# A minibinder for an Oceanospirillales McjB domain

This site asks a binder to cover aliphatic and aromatic side chains while also satisfying the lysines, hydroxyls and backbone groups among them. Burying nonpolar surface is generally favorable, but a polar group that loses its water needs a new partner. The target is the microcin J25-processing protein McjB C-terminal domain-containing protein from Oceanospirillales, or possibly one domain of it.

Target sequence: MVSINQLKSKINTFLKLSLLEKVWLFFLYPLSGLARALILTLKYKRLSTYFGFYLKNTQLSIPTTEAQKIRALRIGKTVELCSRYTFWESKCLVQAVMAITLLKYYRIPYVMHLGATLTNDKDEPMKAHAWVLVGDRVITGRAGHKAFSITATYTSECIHDD

Starting binder sequence: MVKAERSPSSSKAVERVYAAILELFREGPEAALAVLERYSDEIEDASEDERVVYFVYYLARNNS

Predicted starting complex, target first:
Amino acid sequence: MVSINQLKSKINTFLKLSLLEKVWLFFLYPLSGLARALILTLKYKRLSTYFGFYLKNTQLSIPTTEAQKIRALRIGKTVELCSRYTFWESKCLVQAVMAITLLKYYRIPYVMHLGATLTNDKDEPMKAHAWVLVGDRVITGRAGHKAFSITATYTSECIHDD
Amino acid sequence: MVKAERSPSSSKAVERVYAAILELFREGPEAALAVLERYSDEIEDASEDERVVYFVYYLARNNS
């Protein structure tokens, strides 16, 4: 249920956005619904090719320019904001897909991780999380991500050990 | 060829998570199936490492 104060806050936040961020929201809003539908209907093998090149549980950082990091951070903030405007849940996987789609469009190198952690909750003994990195910056899924052990890594580019 | 800066993952925390997931597969199908019901055919043919990845993916899909 949305209160009058929450509605006023959301309208004020939208009015303060730049034109670019408004355009991103216009694109991201329907994308979030499509991404959720695809995540719920496609098998992992089909969807994971969109995440990127699989590198097992490797933790790495791909060099990026400062301009790329700044844009990626704006993308991540806009994705999070978009998630607040939808009535469906845009959880960590949906937000990762939303961000990766714009990162791919701008050809910004990224790394996506899946991870898990054990909990003391008998009803939910393990939690999973997805987050996206550009350089050393966490673009989506930042909250609490350090508590998760990386179990899968996907990169925008094929990485070789030389 | 892109040069990437790598750091080792936390091996002991990762091992604890892997062990917990594999134990779920050993203890009984119901706990694993509650998470993996839609994609059980992918998992039955998968290696242990692949099963952990599939499990974590579908767990991420179903919660958080």

The 64-residue binder lays its third helix across helices and strands of the target. Helices 1 and 2 add contacts, and a short N-terminal strand pairs with the backbone of target Q59 and S61. Every structure and effect on binding here is computed, not measured.

Each candidate is made from the working design, the best one so far, and compared with it. Target residues are labelled as such; all others belong to the binder.

## The C-terminal half of helix 3

P29N/Y57F is predicted to be helpful and becomes the working design. Loop position 29 has no stable contact with either side chain. In helix 3, F57 sits against target Y44, L47, F51, L93 and L114, just as the tyrosine does. V52 gains target T151, while Y58 loses target Y44. Dropping a hydroxyl may suit these nonpolar surroundings, but the gain cannot be assigned to either substitution alone.

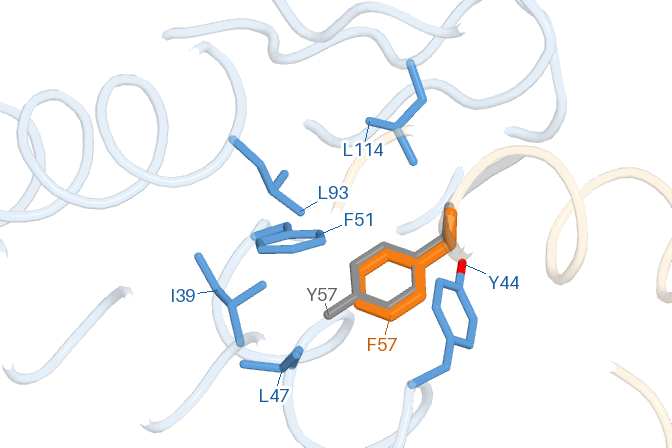
Y57F among target Y44, L47, F51 and L93, with the old side chain gray, the new one orange and target residues blue. The close-ups each come from a single predicted structure, whose polar contacts are dashed; a bond that most other predictions lack is treated as absent in the text.

E50D/A60L scores above the working design, and both substitutions are carried forward. Position 50 has no lasting contact before or after. A60 reaches only target L93, whereas leucine also reaches target L114, A128, H129 and A130. Filling space that a methyl group leaves open is a plausible source of the gain, although E50D may contribute.

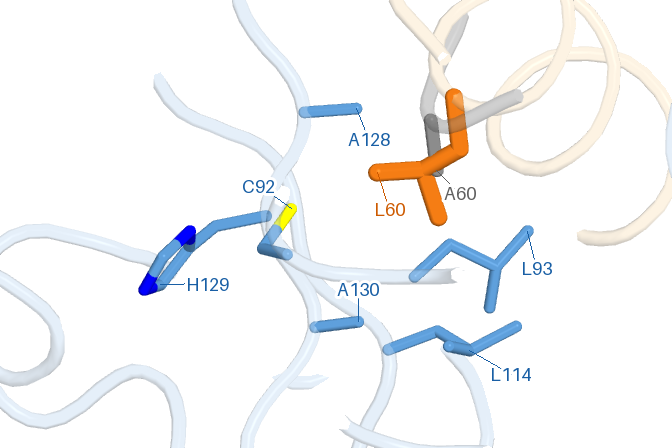
A60L beside target L93, L114, A128, H129 and A130.

E44P/S64N is predicted to be harmless, but brings no gain and is not kept. Loop position 44 remains without a steady partner. The terminal serine only grazes a patch around target K91 and L93, and asparagine instead grazes target E124, K127 and A128. One marginal contact seems about as good as the other.

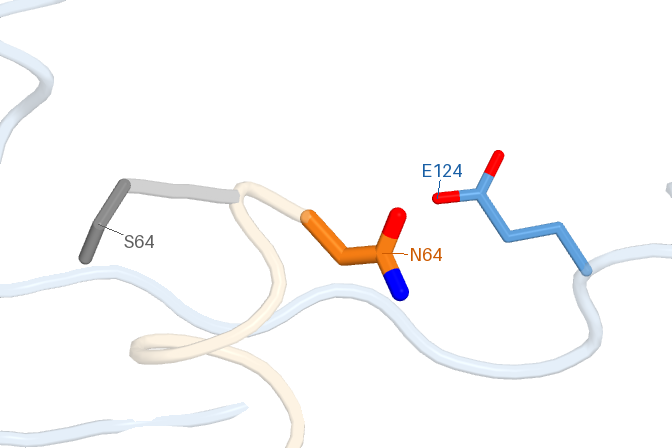
S64N near target E124, with the old binder overlaid on the new pose.

R38K/L59F is expected to be a weaker binder and is dropped. In helix 2, lysine loses the arginine's hydrogen bond to the backbone of target L40, and the salt bridge from D41 to target K43 also goes. L59 lies against target M126 and A128, but phenylalanine holds only the methionine. The rigid ring may fit less well than leucine, though neither change is isolated.

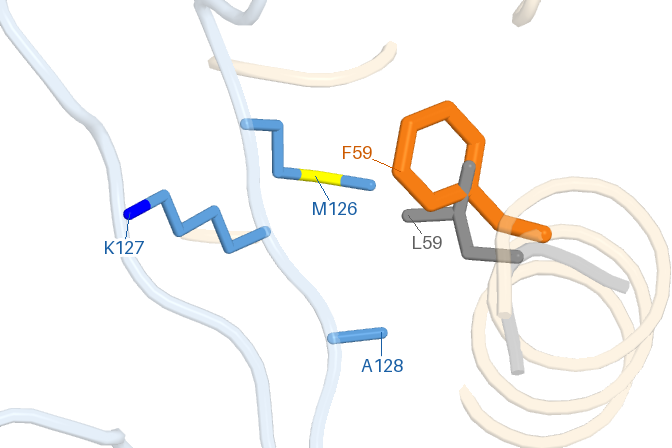
L59F beside target M126, K127 and A128.

D49T/L60I scores about level with the working design, which stays as it is. T49, early in helix 3, brushes target Y54, where aspartate has no stable contact. Isoleucine keeps the leucine's partners except target A130, suggesting that this pocket accepts either branching pattern.

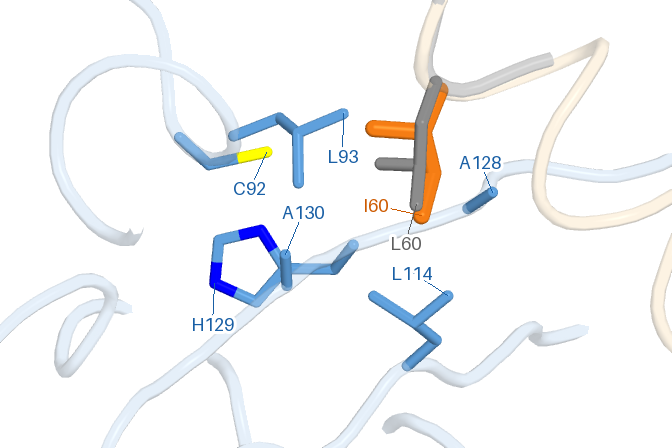
L60I among target L93, L114, A128, H129 and A130.

D41E/L60D brings no clear predicted change and is not adopted. In helix 2, E41 loses the salt bridge to target K43, and D60 retains only target A128 from the leucine's pocket. Both changes look costly, but the pose shifts, bringing S10 and V14 to target N57 and V2 to target I159. These contacts may compensate, so the result need not mean that the pocket welcomes a charge.

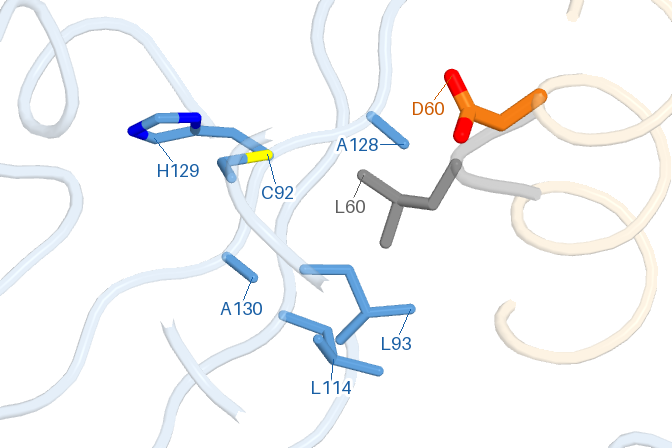
L60D with target L93, L114, A128, H129 and A130.

## The N-terminal half of helix 3 and its neighbors

A13Y/V53Y produces a large predicted loss and is discarded. In helix 1, A13 only skims target S149, while Y13 hydrogen-bonds to target T117 and the backbone of target L118. V53 nestles among target Y44, Y54 and A152; tyrosine gives up the first of these and gains packing and a hydrogen bond with target Y154.

Further along helix 3, F57 loses target L93 and L60 loses target A130. A bulky ring at either substituted position may unsettle the helix, at a cost that the new hydrogen bonds do not repay.

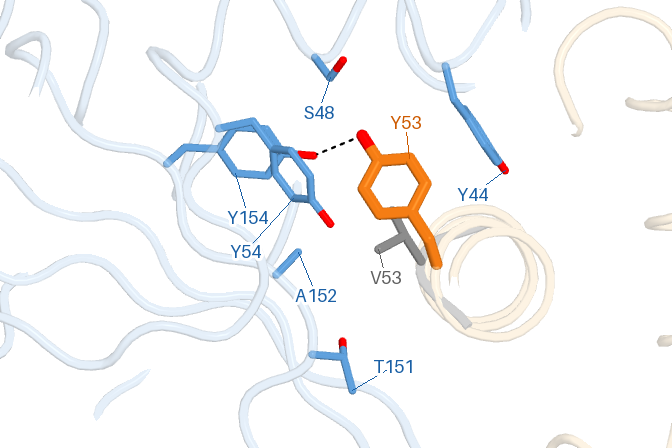
V53Y among target Y44, Y54, A152 and Y154.

R38Q/V53L is predicted to bind about as tightly as the working design and is not kept. Glutamine loses the hydrogen bond to the backbone of target L40, and leucine keeps only target Y44 of the valine's partners. That bond therefore appears dispensable, which points toward L59F in the earlier R38K/L59F loss. Position 53 seems to tolerate a slightly larger aliphatic group.

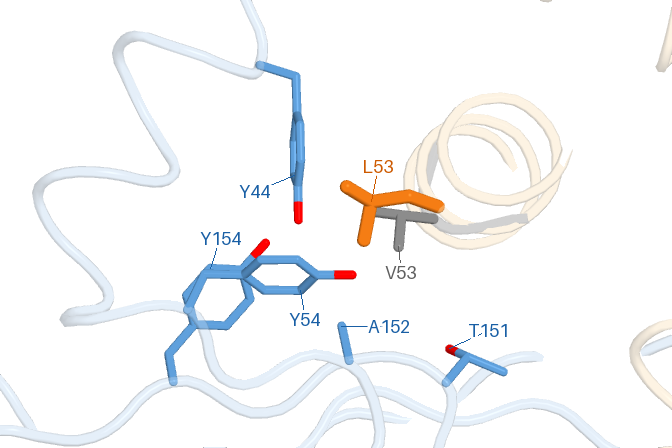
V53L beside target Y44, Y54 and A152.

R16K/D49M is predicted to be harmless, leaving the working design unchanged. Both arginine and lysine at position 16 in helix 1 make only glancing contact with target L118. Unlike aspartate, M49 reaches target Y54, K56 and T151, but only lightly. Both positions appear peripheral.

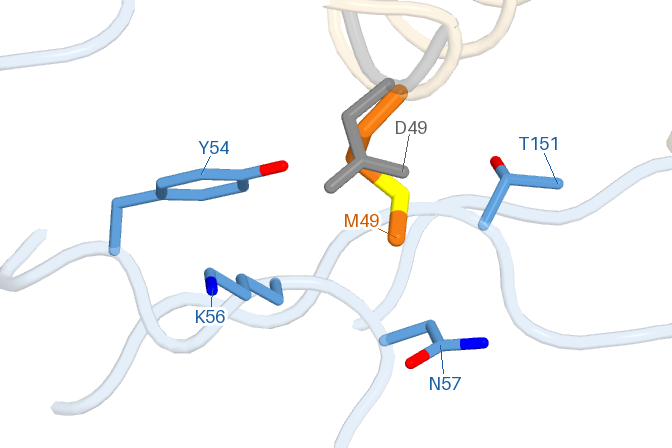
D49M near target Y54, K56 and T151.

V2L/V56S scores far below the working design and is rejected. L2, in the N-terminal loop, gains packing against target I62 and I159 where valine has no steady contact. In helix 3, S56 trades the valine's packing on target T151 for a hydrogen bond to it. Lost nonpolar bulk is a likely cause, since serine fills less space, but harm from V2L cannot be excluded.

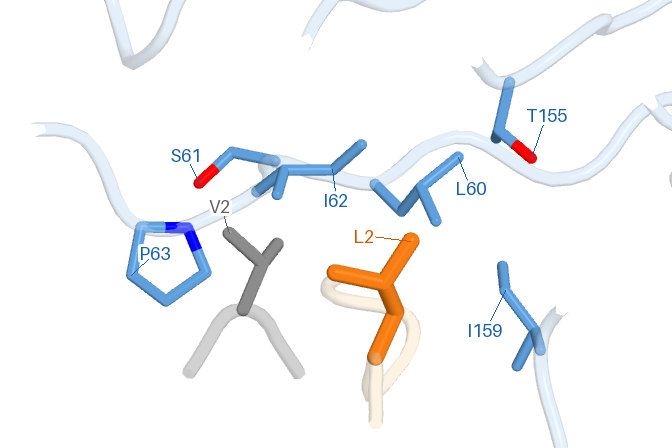
V2L near target I62 and I159, with the old binder overlaid on the new pose.

With V52I/V56I, the candidate is predicted to bind more weakly, so both valines stay. Each valine rests against target T151. I52 loses that contact, while I56 keeps it and adds target A116. The extra carbons may be awkward where helix 3 lies close to the target's strands, although either position could be responsible.

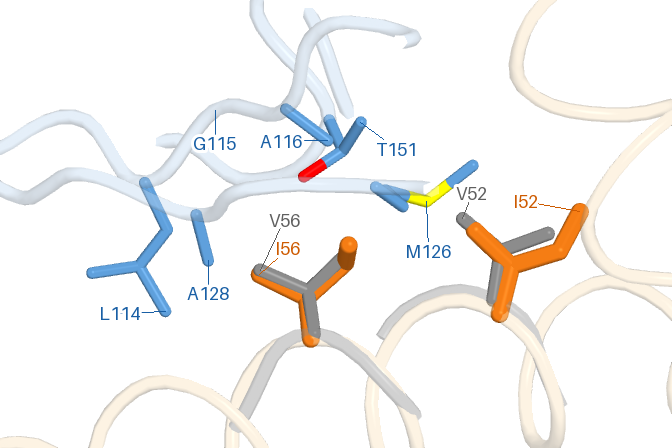
V52I/V56I beside target L114, G115, A116 and T151.

## The rim and the patch around target Y44

A13S/N63Y is predicted to be neutral and is not carried forward. S13 turns a faint contact with target S149 into a hydrogen bond. At the end of helix 3, N63 just reaches target K91, whereas tyrosine lies against target K91 and C92. These added contacts may be too exposed to water to yield much benefit.

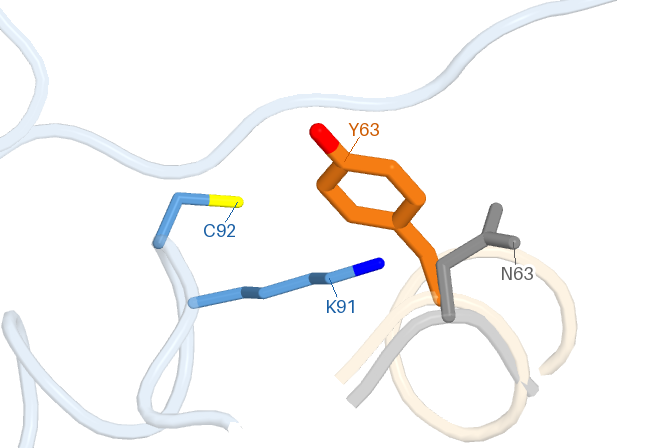
N63Y beside target K91 and C92.

R38E/Y54D is predicted to be very harmful and is dropped. E38 loses the bond to the backbone of target L40. D54 still contacts target Y44, as tyrosine does, and adds a hydrogen bond to it. However, E42 and R61 lose their bonds to the backbone of target K45 and L40, respectively.

Since glutamine is tolerated at position 38, losing arginine is unlikely to be the whole explanation. Removing the ring, or adding carboxylates to a region that already holds D41 and E42, may disturb this patch.

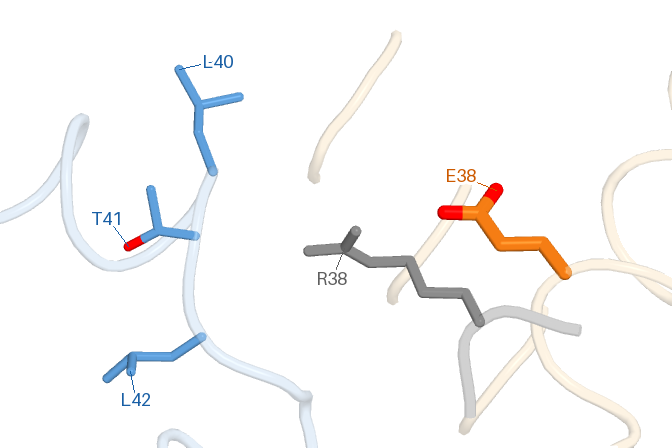
R38E near target L40, T41 and L42.

Y54F/F57Y scores about the same as the working design and is not adopted. F54 preserves the packing against target Y44, suggesting that the hydroxyl here is optional. Y57 keeps the phenylalanine's partners, adds target F51 and hydrogen-bonds to the backbone of target I39. Either ring thus seems acceptable at position 57, a reason for caution in crediting Y57F with the earlier gain.

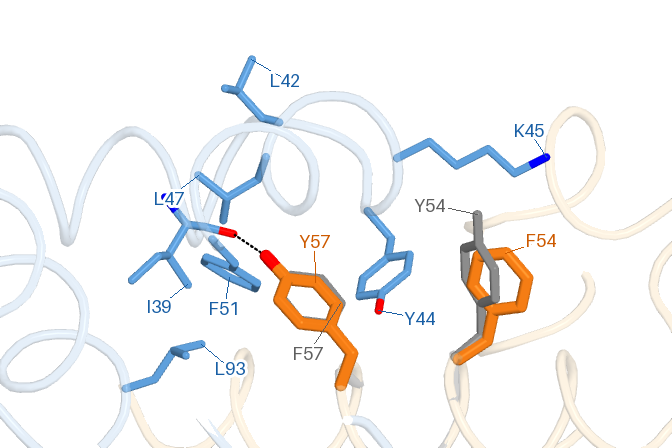
Y54F/F57Y among target I39, Y44, L47, F51 and L93.

## Along the target's strands

E5D/V56T gives a predicted gain and becomes the working design. D5 restores a backbone hydrogen bond with target S61 that E5 makes in the starting design but has since lost. Where V56 only rests against target T151, threonine hydrogen-bonds to it and packs against target L114 and G115. R6 also gains target L60, and R38 exchanges its bond to target L40 for a backbone hydrogen bond with target K43.

Threonine combines valine's branched shape with serine's hydroxyl, which could explain why this candidate fares better than those carrying S56 or I56. The share due to E5D remains unknown.

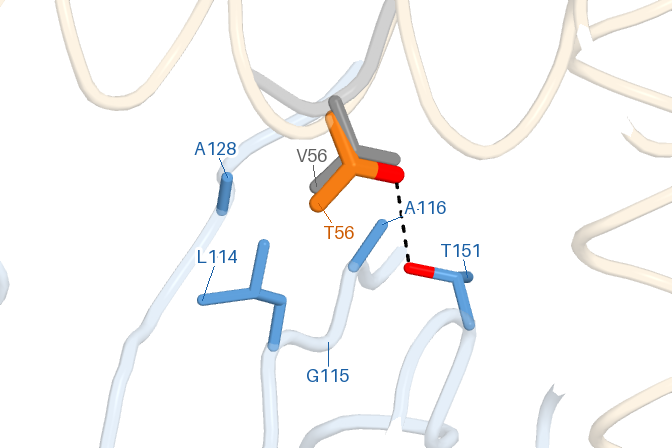
V56T beside target L114, G115 and T151.

S10N/V53A is expected to be a much weaker binder and is discarded. Loop position 10 has no stable contact in either form. Alanine only skims target Y44, Y54 and A152, which valine packs against, and helix 2 loses contacts with target K43 and K45. New hydrogen bonds from D50 and Y58 apparently do not compensate. An underfilled pocket at position 53 is the likeliest explanation.

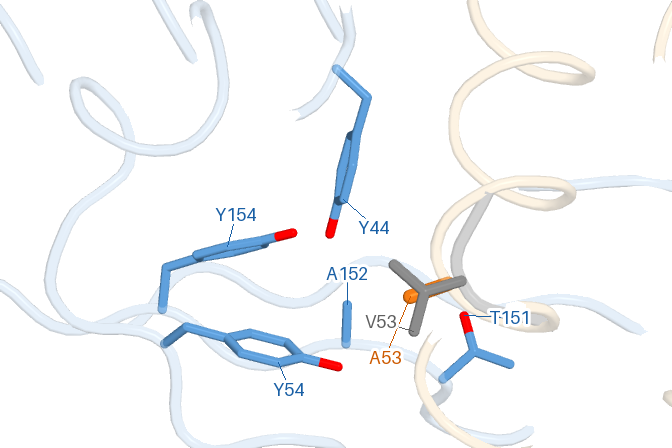
V53A among target Y44, Y54, T151 and A152.

I21L/D49E brings a large predicted loss, and the working design stands. In helix 1, leucine contacts target M126 just as isoleucine does. E49 gains packing against target K56, where aspartate has none. Elsewhere, R6 loses target L60 and its salt bridge to target D161, and V17 trades target S149 for target M126. The contacts at the substituted positions do not explain so large a loss.

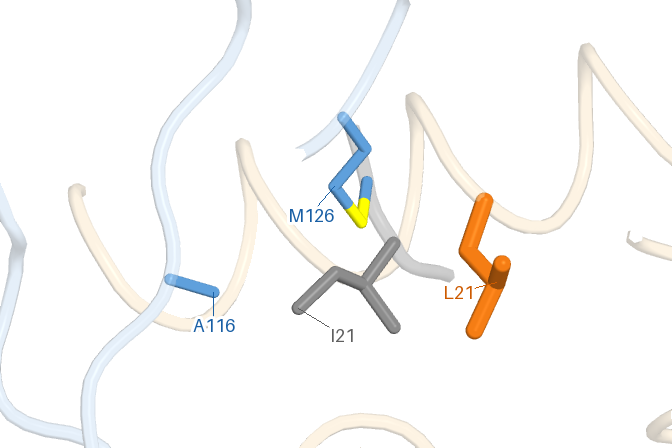
I21L beside target A116 and M126.

## The whole interface

The best design carries E5D/P29N/E50D/V56T/Y57F/A60L. It scores far above the starting design, and its interface is predicted with confidence.

Final binder sequence: MVKADRSPSSSKAVERVYAAILELFREGNEAALAVLERYSDEIEDASEDDRVVYFTFYLLRNNS

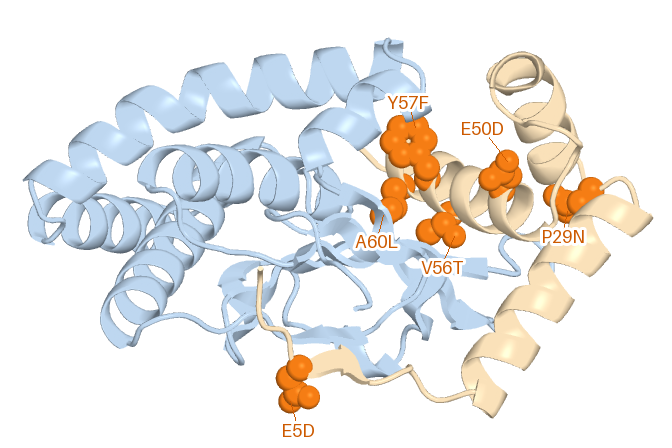
The final complex, with the target pale blue, the binder pale orange and side chains that differ from the start as orange spheres.

The predictions favor a closely fitted, mostly nonpolar face on helix 3, although paired substitutions make each preference an inference. Position 53 suits valine or leucine beside target Y44. Positions 54 and 57 suit an aromatic ring, with or without a hydroxyl. Position 56 does best with threonine, which both packs and hydrogen-bonds to target T151. At position 60, leucine or isoleucine fills the pocket by target L93 and L114; aspartate keeps pace only in a shifted pose.

Around this core, the favored design keeps its strand paired with target Q59 and S61, a salt bridge from R6 to target D161, and I21 and L59 against target M126. Extra rim contacts bring little. The predictions argue against alanine or tyrosine at 53, serine at 56, enlarging 52 and 56 together, acids at both 38 and 54, the I21L/D49E pair, and probably phenylalanine at 59. Above all, they disfavor giving up well-fitted packing on helix 3 for an extra hydrogen bond.